Mutating a minibinder against a Shimia phosphatase

A valine ends the target's chain, capping a short strand that offers a partner both backbone hydrogen bonds and hydrophobic side chains. The target is a protein-tyrosine phosphatase family protein from an unclassified Shimia, and the binder is an 88-residue minibinder. All structures and changes in binding here were predicted, and none was measured.

Target: MTQEFKIYPCAVSDGQLALSPAPGAARPLAEALEAISNWGAQHVVSLTEESEMMALGMQSLGDGLTRLGIHWIHVPIADFDIPNAAQTERWAVIEAQLLQALKAGERVLVHCRGGCGRSGMMVLKLMMAVGEAPEGALARLRAIRRCAVETDAQMSWATGGLIQTV

Starting binder: MTEEERKEIKELLIKIRDFLKENKELFEDEKLYKAFEEKFGFKVFSGEFDEEEKVLIISFRDEDGTLYHLTFNPDTDKVKALVYLKRN

Folding the sequences together gives this model.
């Protein structure tokens, strides 16, 4: 029915960068918050739209994270889509902050609904921003979360590469 | 990327597709990558056949340093490649 909540971490820079399905969707939000805190997240990026979060019972996620001392960043992106121009510009600022956090050894969790498309896209973008080559980053990410990056547009946005099919 | 570069990439991928179509029996054999390198003159630095997705995955660089992350589906004979332009 609802995808099981699990944190899929990988080492990036001196820290940890993880993706997950939506917290609270498959289990009570309080239990998901505890799992995130126990994993040691310092930053959580939510990519789900507000309507998605309401439908999944997650409207208090940000407040819950803040009470635990965890920095919450909300960048809503439509399912199966890429950031628009304004979101891309905003992400550049957020990316710089997250790169500093990872360099400092901190743990960053990025989630969407399924922990696949939107989360995979943004995690791959961060891996490349620290200097990982796209083919190695993608292979490493998909070894941890097979479904990471669901559309050609998401792949192109994250990597700057071009998709060609023949 | 220029229109001419896109055309050249497409022409290369068609040649790779045709090569892979003719060598499906080698997809779980390391000999494939040596044959690929000999045919095209490119260095393969990653290759595997994904049993779950039933696709061949190959990463290589051409002589200009352009990076390709390529999948081939032996059921459809289609190649999909992410072509990563070396930097600006």
């Amino acid at each position: 029915m609802t995808q099981e909540f699990k944190i899929y971490p990988c080492a990036v820079s001196d820290g940890q960068l993880a993706l997950s399905p939506a917290p609270g969707a498959a289990r009570p939000l309080a239990e998901a918050l505890e799992a995130i805190s126990n994993w040691g997240a310092q930053h959580v990026v939510s990519l789900t739209e507000e309507s998605e979060m309401m439908a999944l019972g997650m409207q208090s996620l940000g407040d819950g994270l803040t009470r635990l001392g965890i920095h919450w960043i909300h960048v809503p992106i439509a399912d199966f889509d890429i950031p628009n121009a304004a979101q891309t510009e905003r992400w550049a600022v957020i990316e710089a902050q997250l790169l500093q956090a990872l360099k400092a050894g901190e743990r960053v969790l990025v989630h969407c609904r399924g922990g696949c498309g939107r989360s995979g896209m943004m995690v791959l973008k961060l891996m490349m921003a620290v200097g990982e080559a796209p083919e190695g980053a993608l292979a490493r990410l998909r070894a941890i979360r097979r479904c990471a990056v669901e559309t050609d547009a998401q792949m192109s946005w994250a990597t700057g590469g071009l998709i060609q099919t023949v | 990327m220029t229109e001419e570069e896109r055309k050249e990439i497409k022409e290369l991928l068609i040649k790779i597709r045709d090569f892979l179509k003719e060598n499906k029996e080698l997809f779980e054999d390391e000999k494939l990558y040596k044959a690929f390198e000999e045919k095209f003159g490119f260095k393969v630095f990653s290759g595997e056949f994904d049993e779950e997705e039933k696709v061949l995955i190959i990463s290589f660089r051409d002589e200009d340093g352009t990076l390709y992350h390529l999948t081939f589906n032996p059921d459809t004979d289609k190649v999909k490649a992410l072509v990563y332009l070396k930097r600006n």

Below, residues numbered above 100 are the target's, and the rest are the binder's. In the starting model, the binder's fourth strand paired with the target's last strand, L162 to V166, while its first helix lay against Q164 and V166. Other binder residues reached the target's helices and its loop residue R146. The starting design was the first running best.

Trial 1 made M1I/I14T/K78R. M1, at the binder's tip, had rested on L162, I14 in the first helix had packed against V166, and K78 in the fourth strand had grazed V166. The mutations left the predicted hold on the target looser than the running best's. No reliable pose emerged. A small polar threonine may suit valine poorly, but the three effects could not be separated.

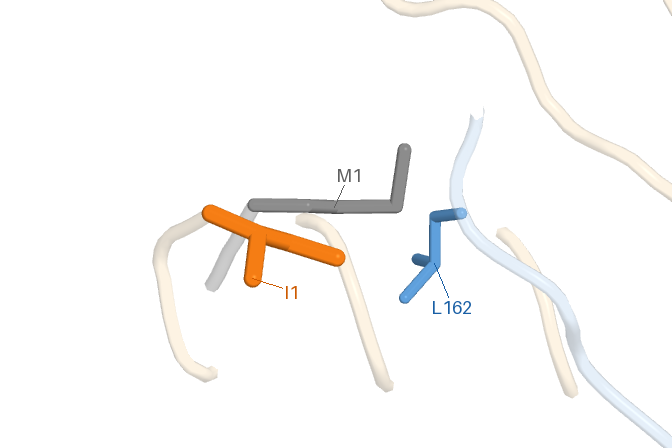
M1I beside the target's L162, with the old side chain gray, the new one orange and the target's residues blue. Here and below, any dashes link polar atoms that lie close in one sampled model; the text goes by what most predictions agree on, which may be fewer bonds.

Trial 2 made V79M/A81W in the fourth strand. V79 had packed on V166 and shared a backbone hydrogen bond with it, and A81 had bonded likewise to Q164. The variant was predicted to engage the target far less strongly than the running best did. Its placement was uncertain. Backbone bonds need the strands close together, which larger side chains could prevent.

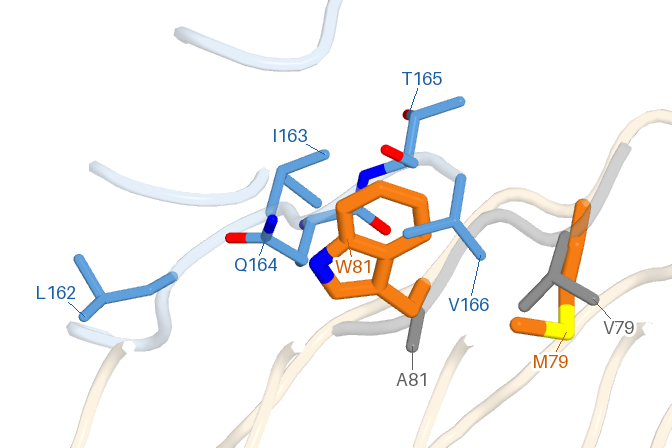
V79M/A81W laid onto the earlier design's pose, along the target's L162 to V166.

Trial 3 made K10F/D50Q/A81T. Helix residue K10 had brushed Q164 and V166, D50 in the first strand had formed a salt bridge with R146, and A81 had paired with Q164. Predicted binding deteriorated. The model settled on no trustworthy arrangement. Neutral glutamine cannot form a salt bridge, which is one possible cause among several.

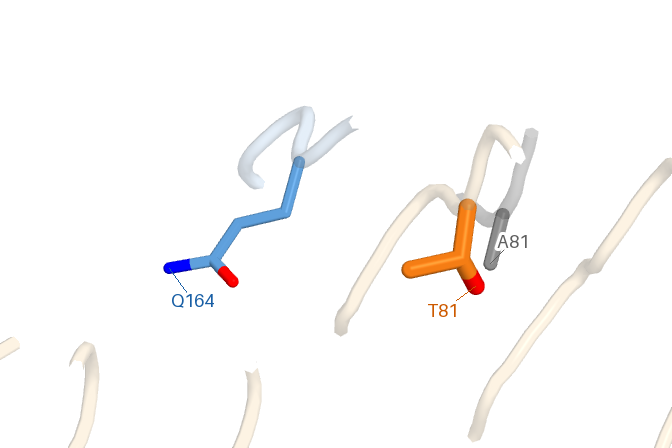
A81T beside the target's Q164.

Trial 4 made V83I/Y84F in the fourth strand. V83 had bonded to the backbone of L162, and Y84 had packed against M128, P134 and T159. With these introduced, the design became a tighter binder in the prediction, and the new running best. I83 kept the backbone bond, while F84 touched P134, T159 and G161. L85 gained contact with L162, and L67 lost contact with E135. Dropping the hydroxyl may have let the ring settle on a largely nonpolar patch, though the extra carbon at 83 could also have helped.

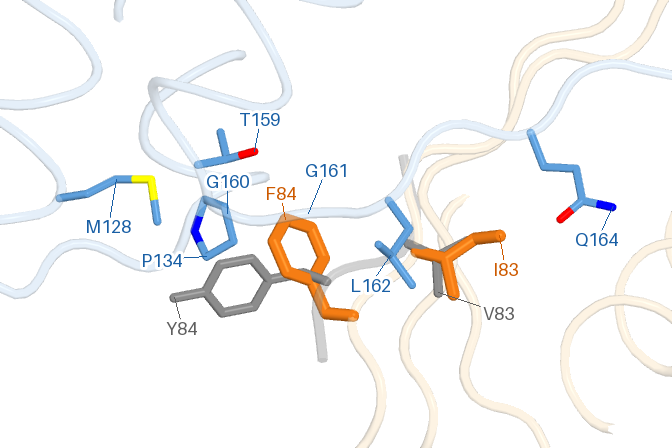
V83I/Y84F among the target's M128, P134, T159, G161 and L162.

Trial 5 made K10M/K80R. K10 had only skimmed Q164 and V166, whereas K80, in the fourth strand, had packed on I163 and D152 and formed a salt bridge with the latter. This form was predicted to grip the target less tightly than the running best. M10 packed on Q164 and V166, and I83 reached Q164. R80 kept the salt bridge but lost the packing, so lysine's slender chain may fit here better than arginine's broad tip.

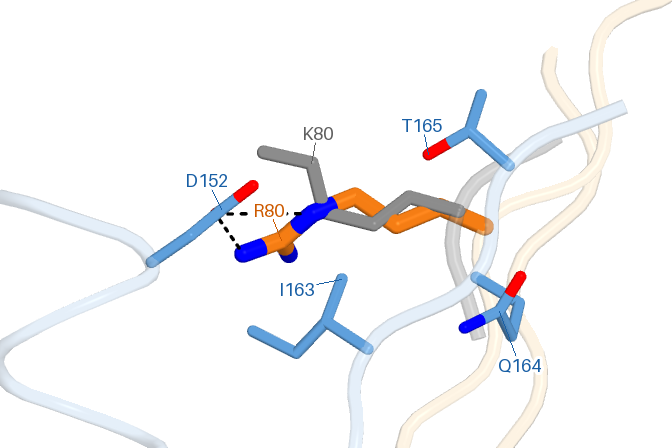
K80R near the target's D152 and I163.

Trial 6 made L13R alone, at a helix position that had packed against Q164 and V166. It left the modelled hold much looser than the running best's. No dependable pose was found. Arginine probably put a long, charged side chain where leucine had sheltered the target's terminal valine.

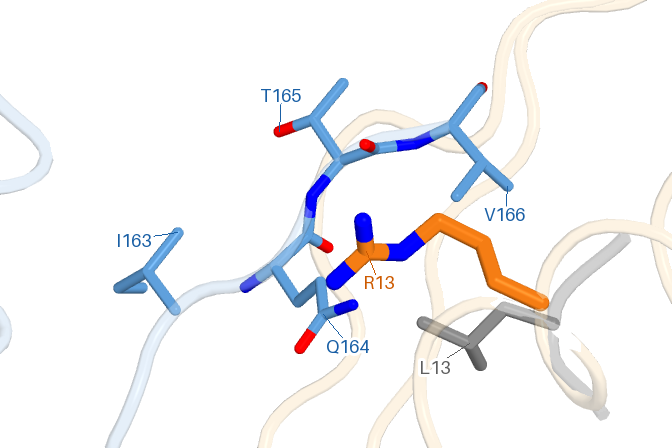
L13R laid onto the earlier design's pose, by the target's Q164 and V166.

Trial 7 made D50Y/L82Y. D50 had paired with R146, and L82, in the fourth strand, had sat among M155, G161 and I163. The variant was computed to engage the target far less strongly than the running best did. It could not be positioned with confidence. Either the lost charge or crowding by a ring at 82 could have been responsible.

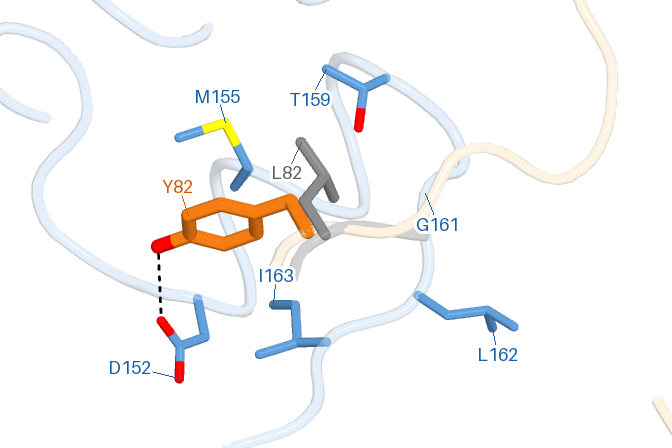
L82Y among the target's M155, G161 and I163.

Trial 8 made E52L, replacing a loop glutamate that had also formed a salt bridge with R146. Predicted binding remained comparable, and the running best kept its place. L52 packed against R146, F84 picked up G160, and K80 stopped packing on D152. Contact with the arginine's aliphatic stem may have offset the lost charge pair.

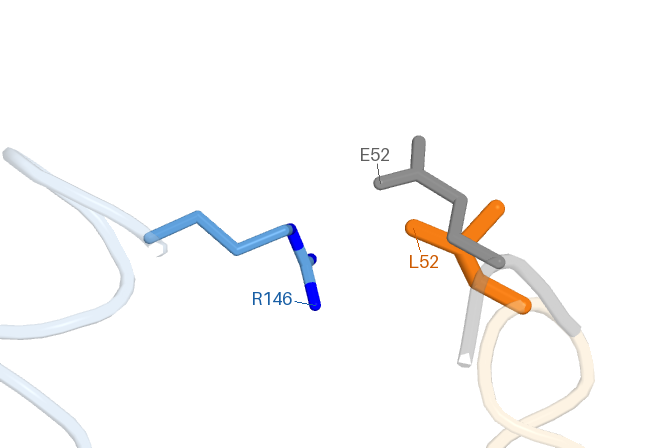
E52L beside the target's R146.

Trial 9 made L82Y by itself, replacing the leucine that lay against M155, G161 and I163. Once it was introduced, the design became a far weaker binder in the prediction. Again there was no credible pose. This mutation alone was therefore enough to account for trial 7, probably because the hollow is too tight for a rigid ring with a polar tip.

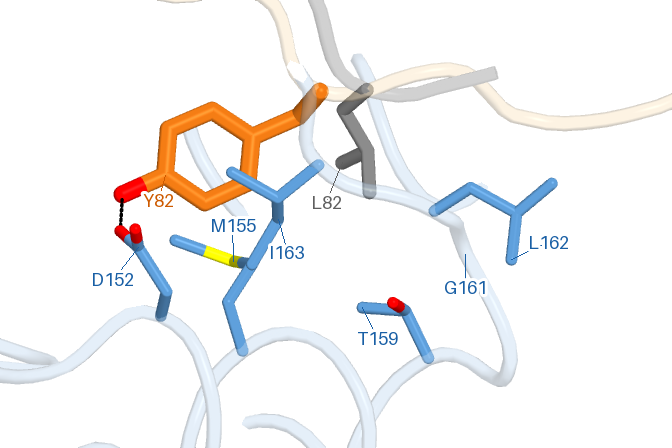
L82Y with the target's M155, T159, G161 and I163.

Trial 10 made H69F in the third strand, where histidine had scarcely reached E135. This form was expected to grip the target about as tightly as the running best, and was not kept. F69 packed on P134 and E135, so added contact did not automatically bring a predicted gain.

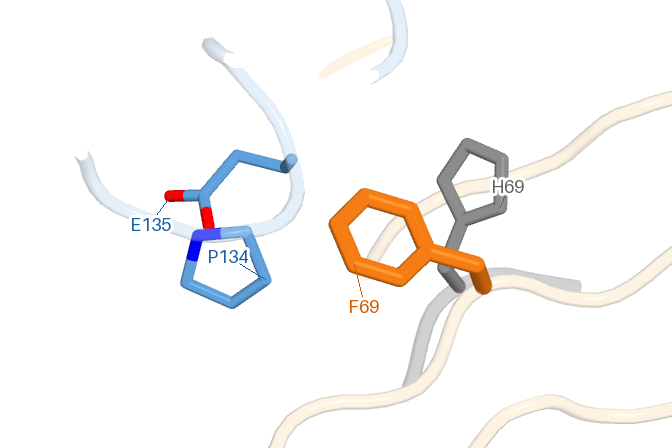
H69F next to the target's P134 and E135.

Trial 11 made R6I/L13Y/E53N. R6 in the helix had grazed Q164, L13 had packed on Q164 and V166, and loop residue E53 had just reached R146. The mutations left the predicted hold far looser than the running best's. The pose was unresolved. Given trial 6, a bulky, polar-tipped residue at 13 was the likeliest cause.

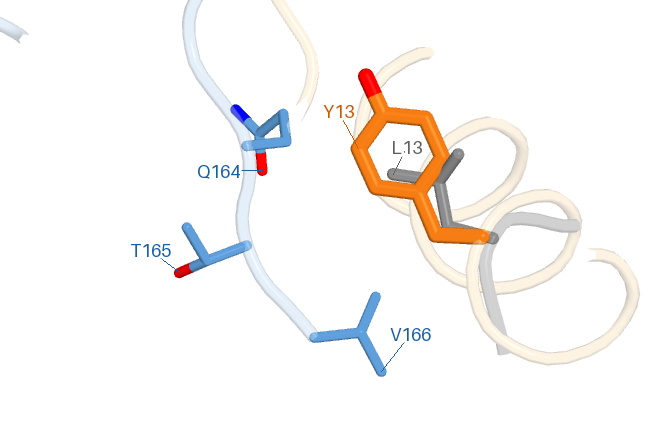
L13Y by the target's Q164, T165 and V166.

Trial 12 made K80I/A81E, replacing the lysine that met D152 and I163 and the alanine paired with Q164. The variant was predicted to engage the target far less strongly than the running best did. No convincing complex formed in the model. Removing a positive charge and adding a negative one near D152 plausibly worked against the strand pairing.

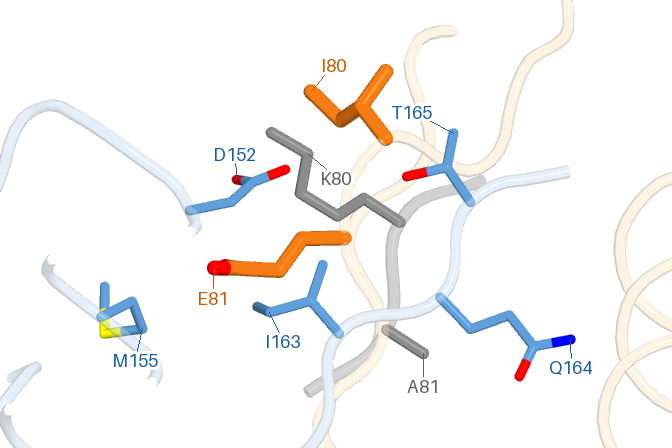
K80I/A81E laid onto the earlier design's pose, near the target's D152, I163 and Q164.

Trial 13 made H69I, again replacing the histidine at the fringe of E135. Predicted binding improved, and this became the running best. I69 packed on P134 and E135, as phenylalanine had, so the partners alone did not explain the difference. Isoleucine's compact, beta-branched shape favors strands and may have fitted better.

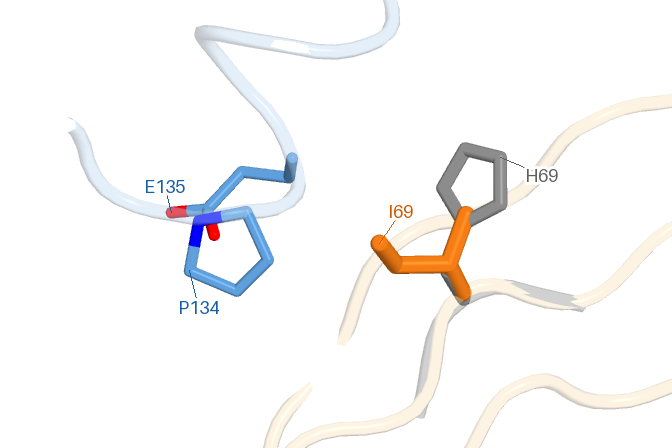
H69I next to the target's P134 and E135.

Trial 14 made L13V/I14L/L82M. L13 had packed on Q164 and V166, I14 on V166, and L82 on M155, G161 and I163. With these introduced, the design became a much weaker predicted binder. V13 and L14 kept their partners, and I9 and K10 gained Q164, but M82 lost G161 and K80 lost I163. All three residues stayed hydrophobic, which suggests that shape mattered as well.

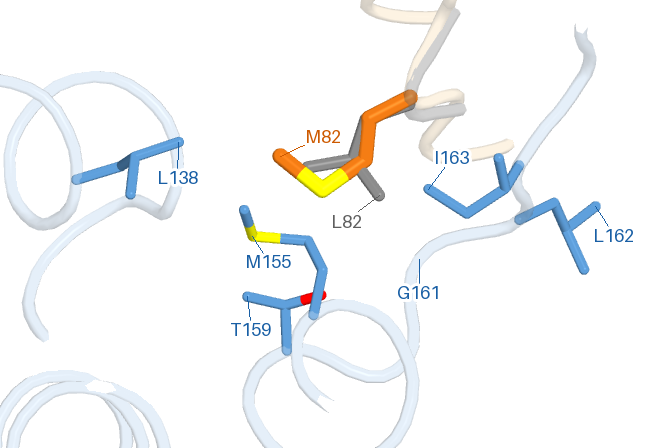
L82M among the target's M155, G161 and I163.

Trial 15 made I14L/F45I/S46R. I14 had packed on V166, while F45 and S46, in the first strand, had made no lasting contact. This form was predicted to grip the target more tightly, and became the running best. L14 kept V166, although R17 lost it. I45 now packed on E135 and R46 on A139. The wider footprint may explain the gain, but no mutation was isolated. The presence of I14L here suggests that the loss in trial 14 came from L13V or L82M.

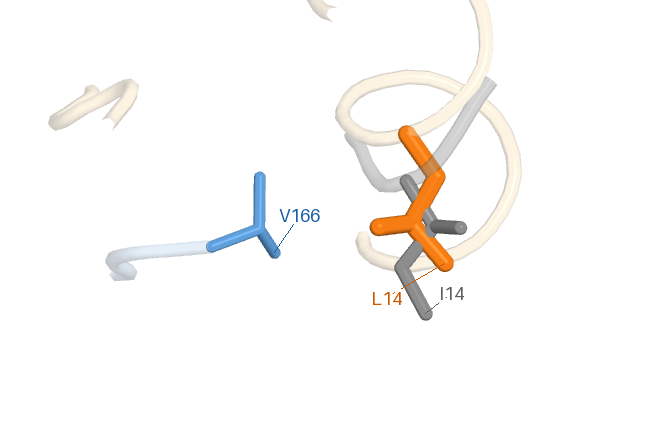
I14L against the target's V166.

Trial 16 made D50E/A81T/F84D. D50 had paired with R146, A81 with Q164, and F84 had covered P134, T159 and G161. The mutations left the computed hold far looser than the running best's. T81 kept its backbone bond, but neither E50 nor D84 held a steady contact. M1 moved from L162 to G161, and I45 and R46 lost their partners, suggesting that the binder had shifted. Aspartate was probably a poor substitute for a ring on that nonpolar patch.

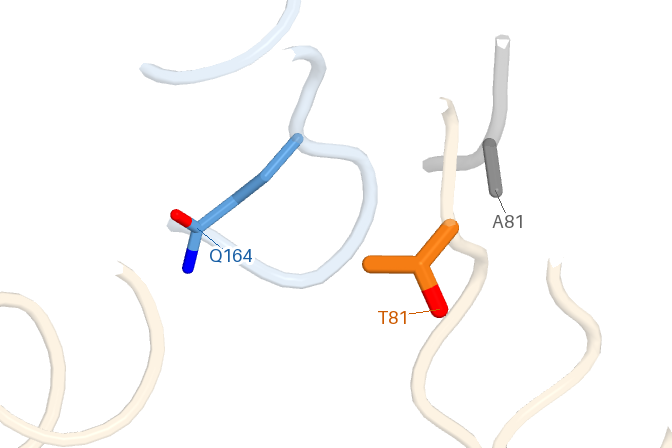
A81T alongside the target's Q164.

Trial 17 made I9V/I57D/I69L. Helix residue I9 had brushed Q164, I57 in the second strand had no stable target contact, and I69 had packed on P134 and E135. The variant was predicted to engage the target far less strongly than the running best did. V9 still brushed Q164 and D57 stayed clear, but L69, I45 and R46 came away from the target. K78 formed a new salt bridge with D152. A charge at 57 may have disturbed the binder's own sheet, so leucine at 69 could not be singled out.

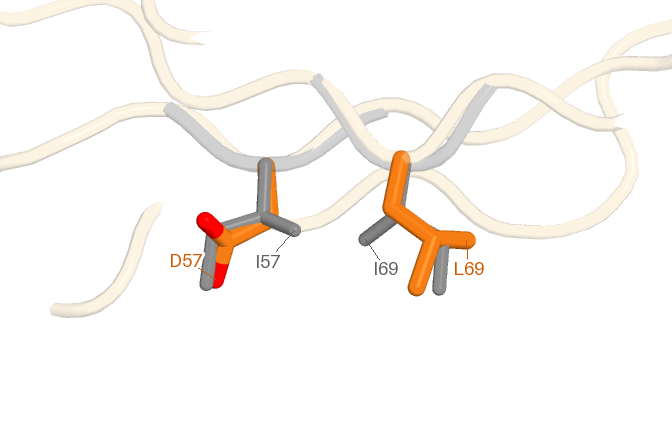
I57D/I69L with the old binder laid onto the new pose, and no target residue near enough to be drawn.

Trial 18 made D50Y/V79W/A81W, replacing the residues that paired with R146, V166 and Q164, respectively. Predicted binding deteriorated sharply. No reliable pose remained. As in trial 2, bulk on the pairing strand was a likely obstacle, here together with a lost salt bridge.

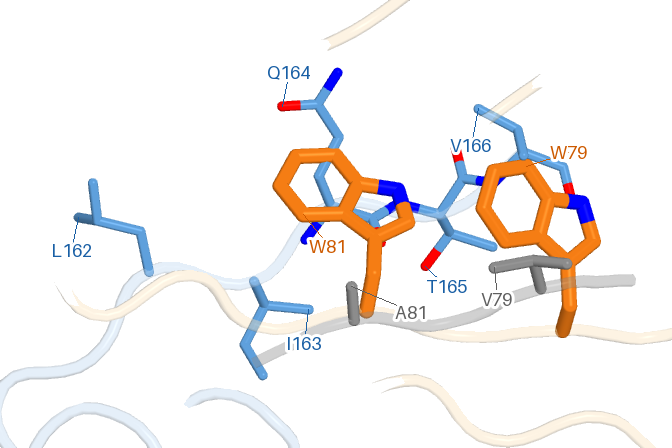
V79W/A81W laid onto the earlier design's pose, along the target's L162 to V166.

The best design overall came from trial 15 and carried I14L/F45I/S46R/H69I/V83I/Y84F. It was predicted to bind far better than the starting design, with a confidently modelled interface.

Final binder: MTEEERKEIKELLLKIRDFLKENKELFEDEKLYKAFEEKFGFKVIRGEFDEEEKVLIISFRDEDGTLYILTFNPDTDKVKALIFLKRN

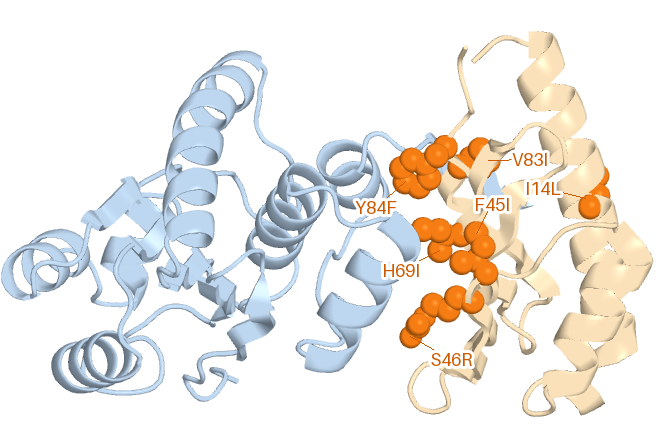
The final complex, with the target pale blue, the binder pale orange and the side chains that differ from the start as orange spheres.

For this target, the predictions favor a binder strand whose positions 79, 81 and 83 pair with the backbones of V166, Q164 and L162. They favor valine at 79 and alanine at 81, although these were only changed alongside other mutations. Between them, the preferred residues are lysine at 80, for D152 and I163, and leucine at 82, for the hollow by M155. Leucine at 13 and an aliphatic residue at 14 cover V166.

Beyond the strand pair, the predictions favor phenylalanine at 84 and isoleucine at 69 against P134 and, more tentatively, I45 and R46 reaching E135 and A139. Every variant that replaced D50, the partner of R146, fared worse, though always with other changes, whereas 52 tolerated leucine. The clearest things to avoid are arginine at 13 and tyrosine at 82, followed by bulk at 79 and 81 and acidic residues at 57, 81 or 84.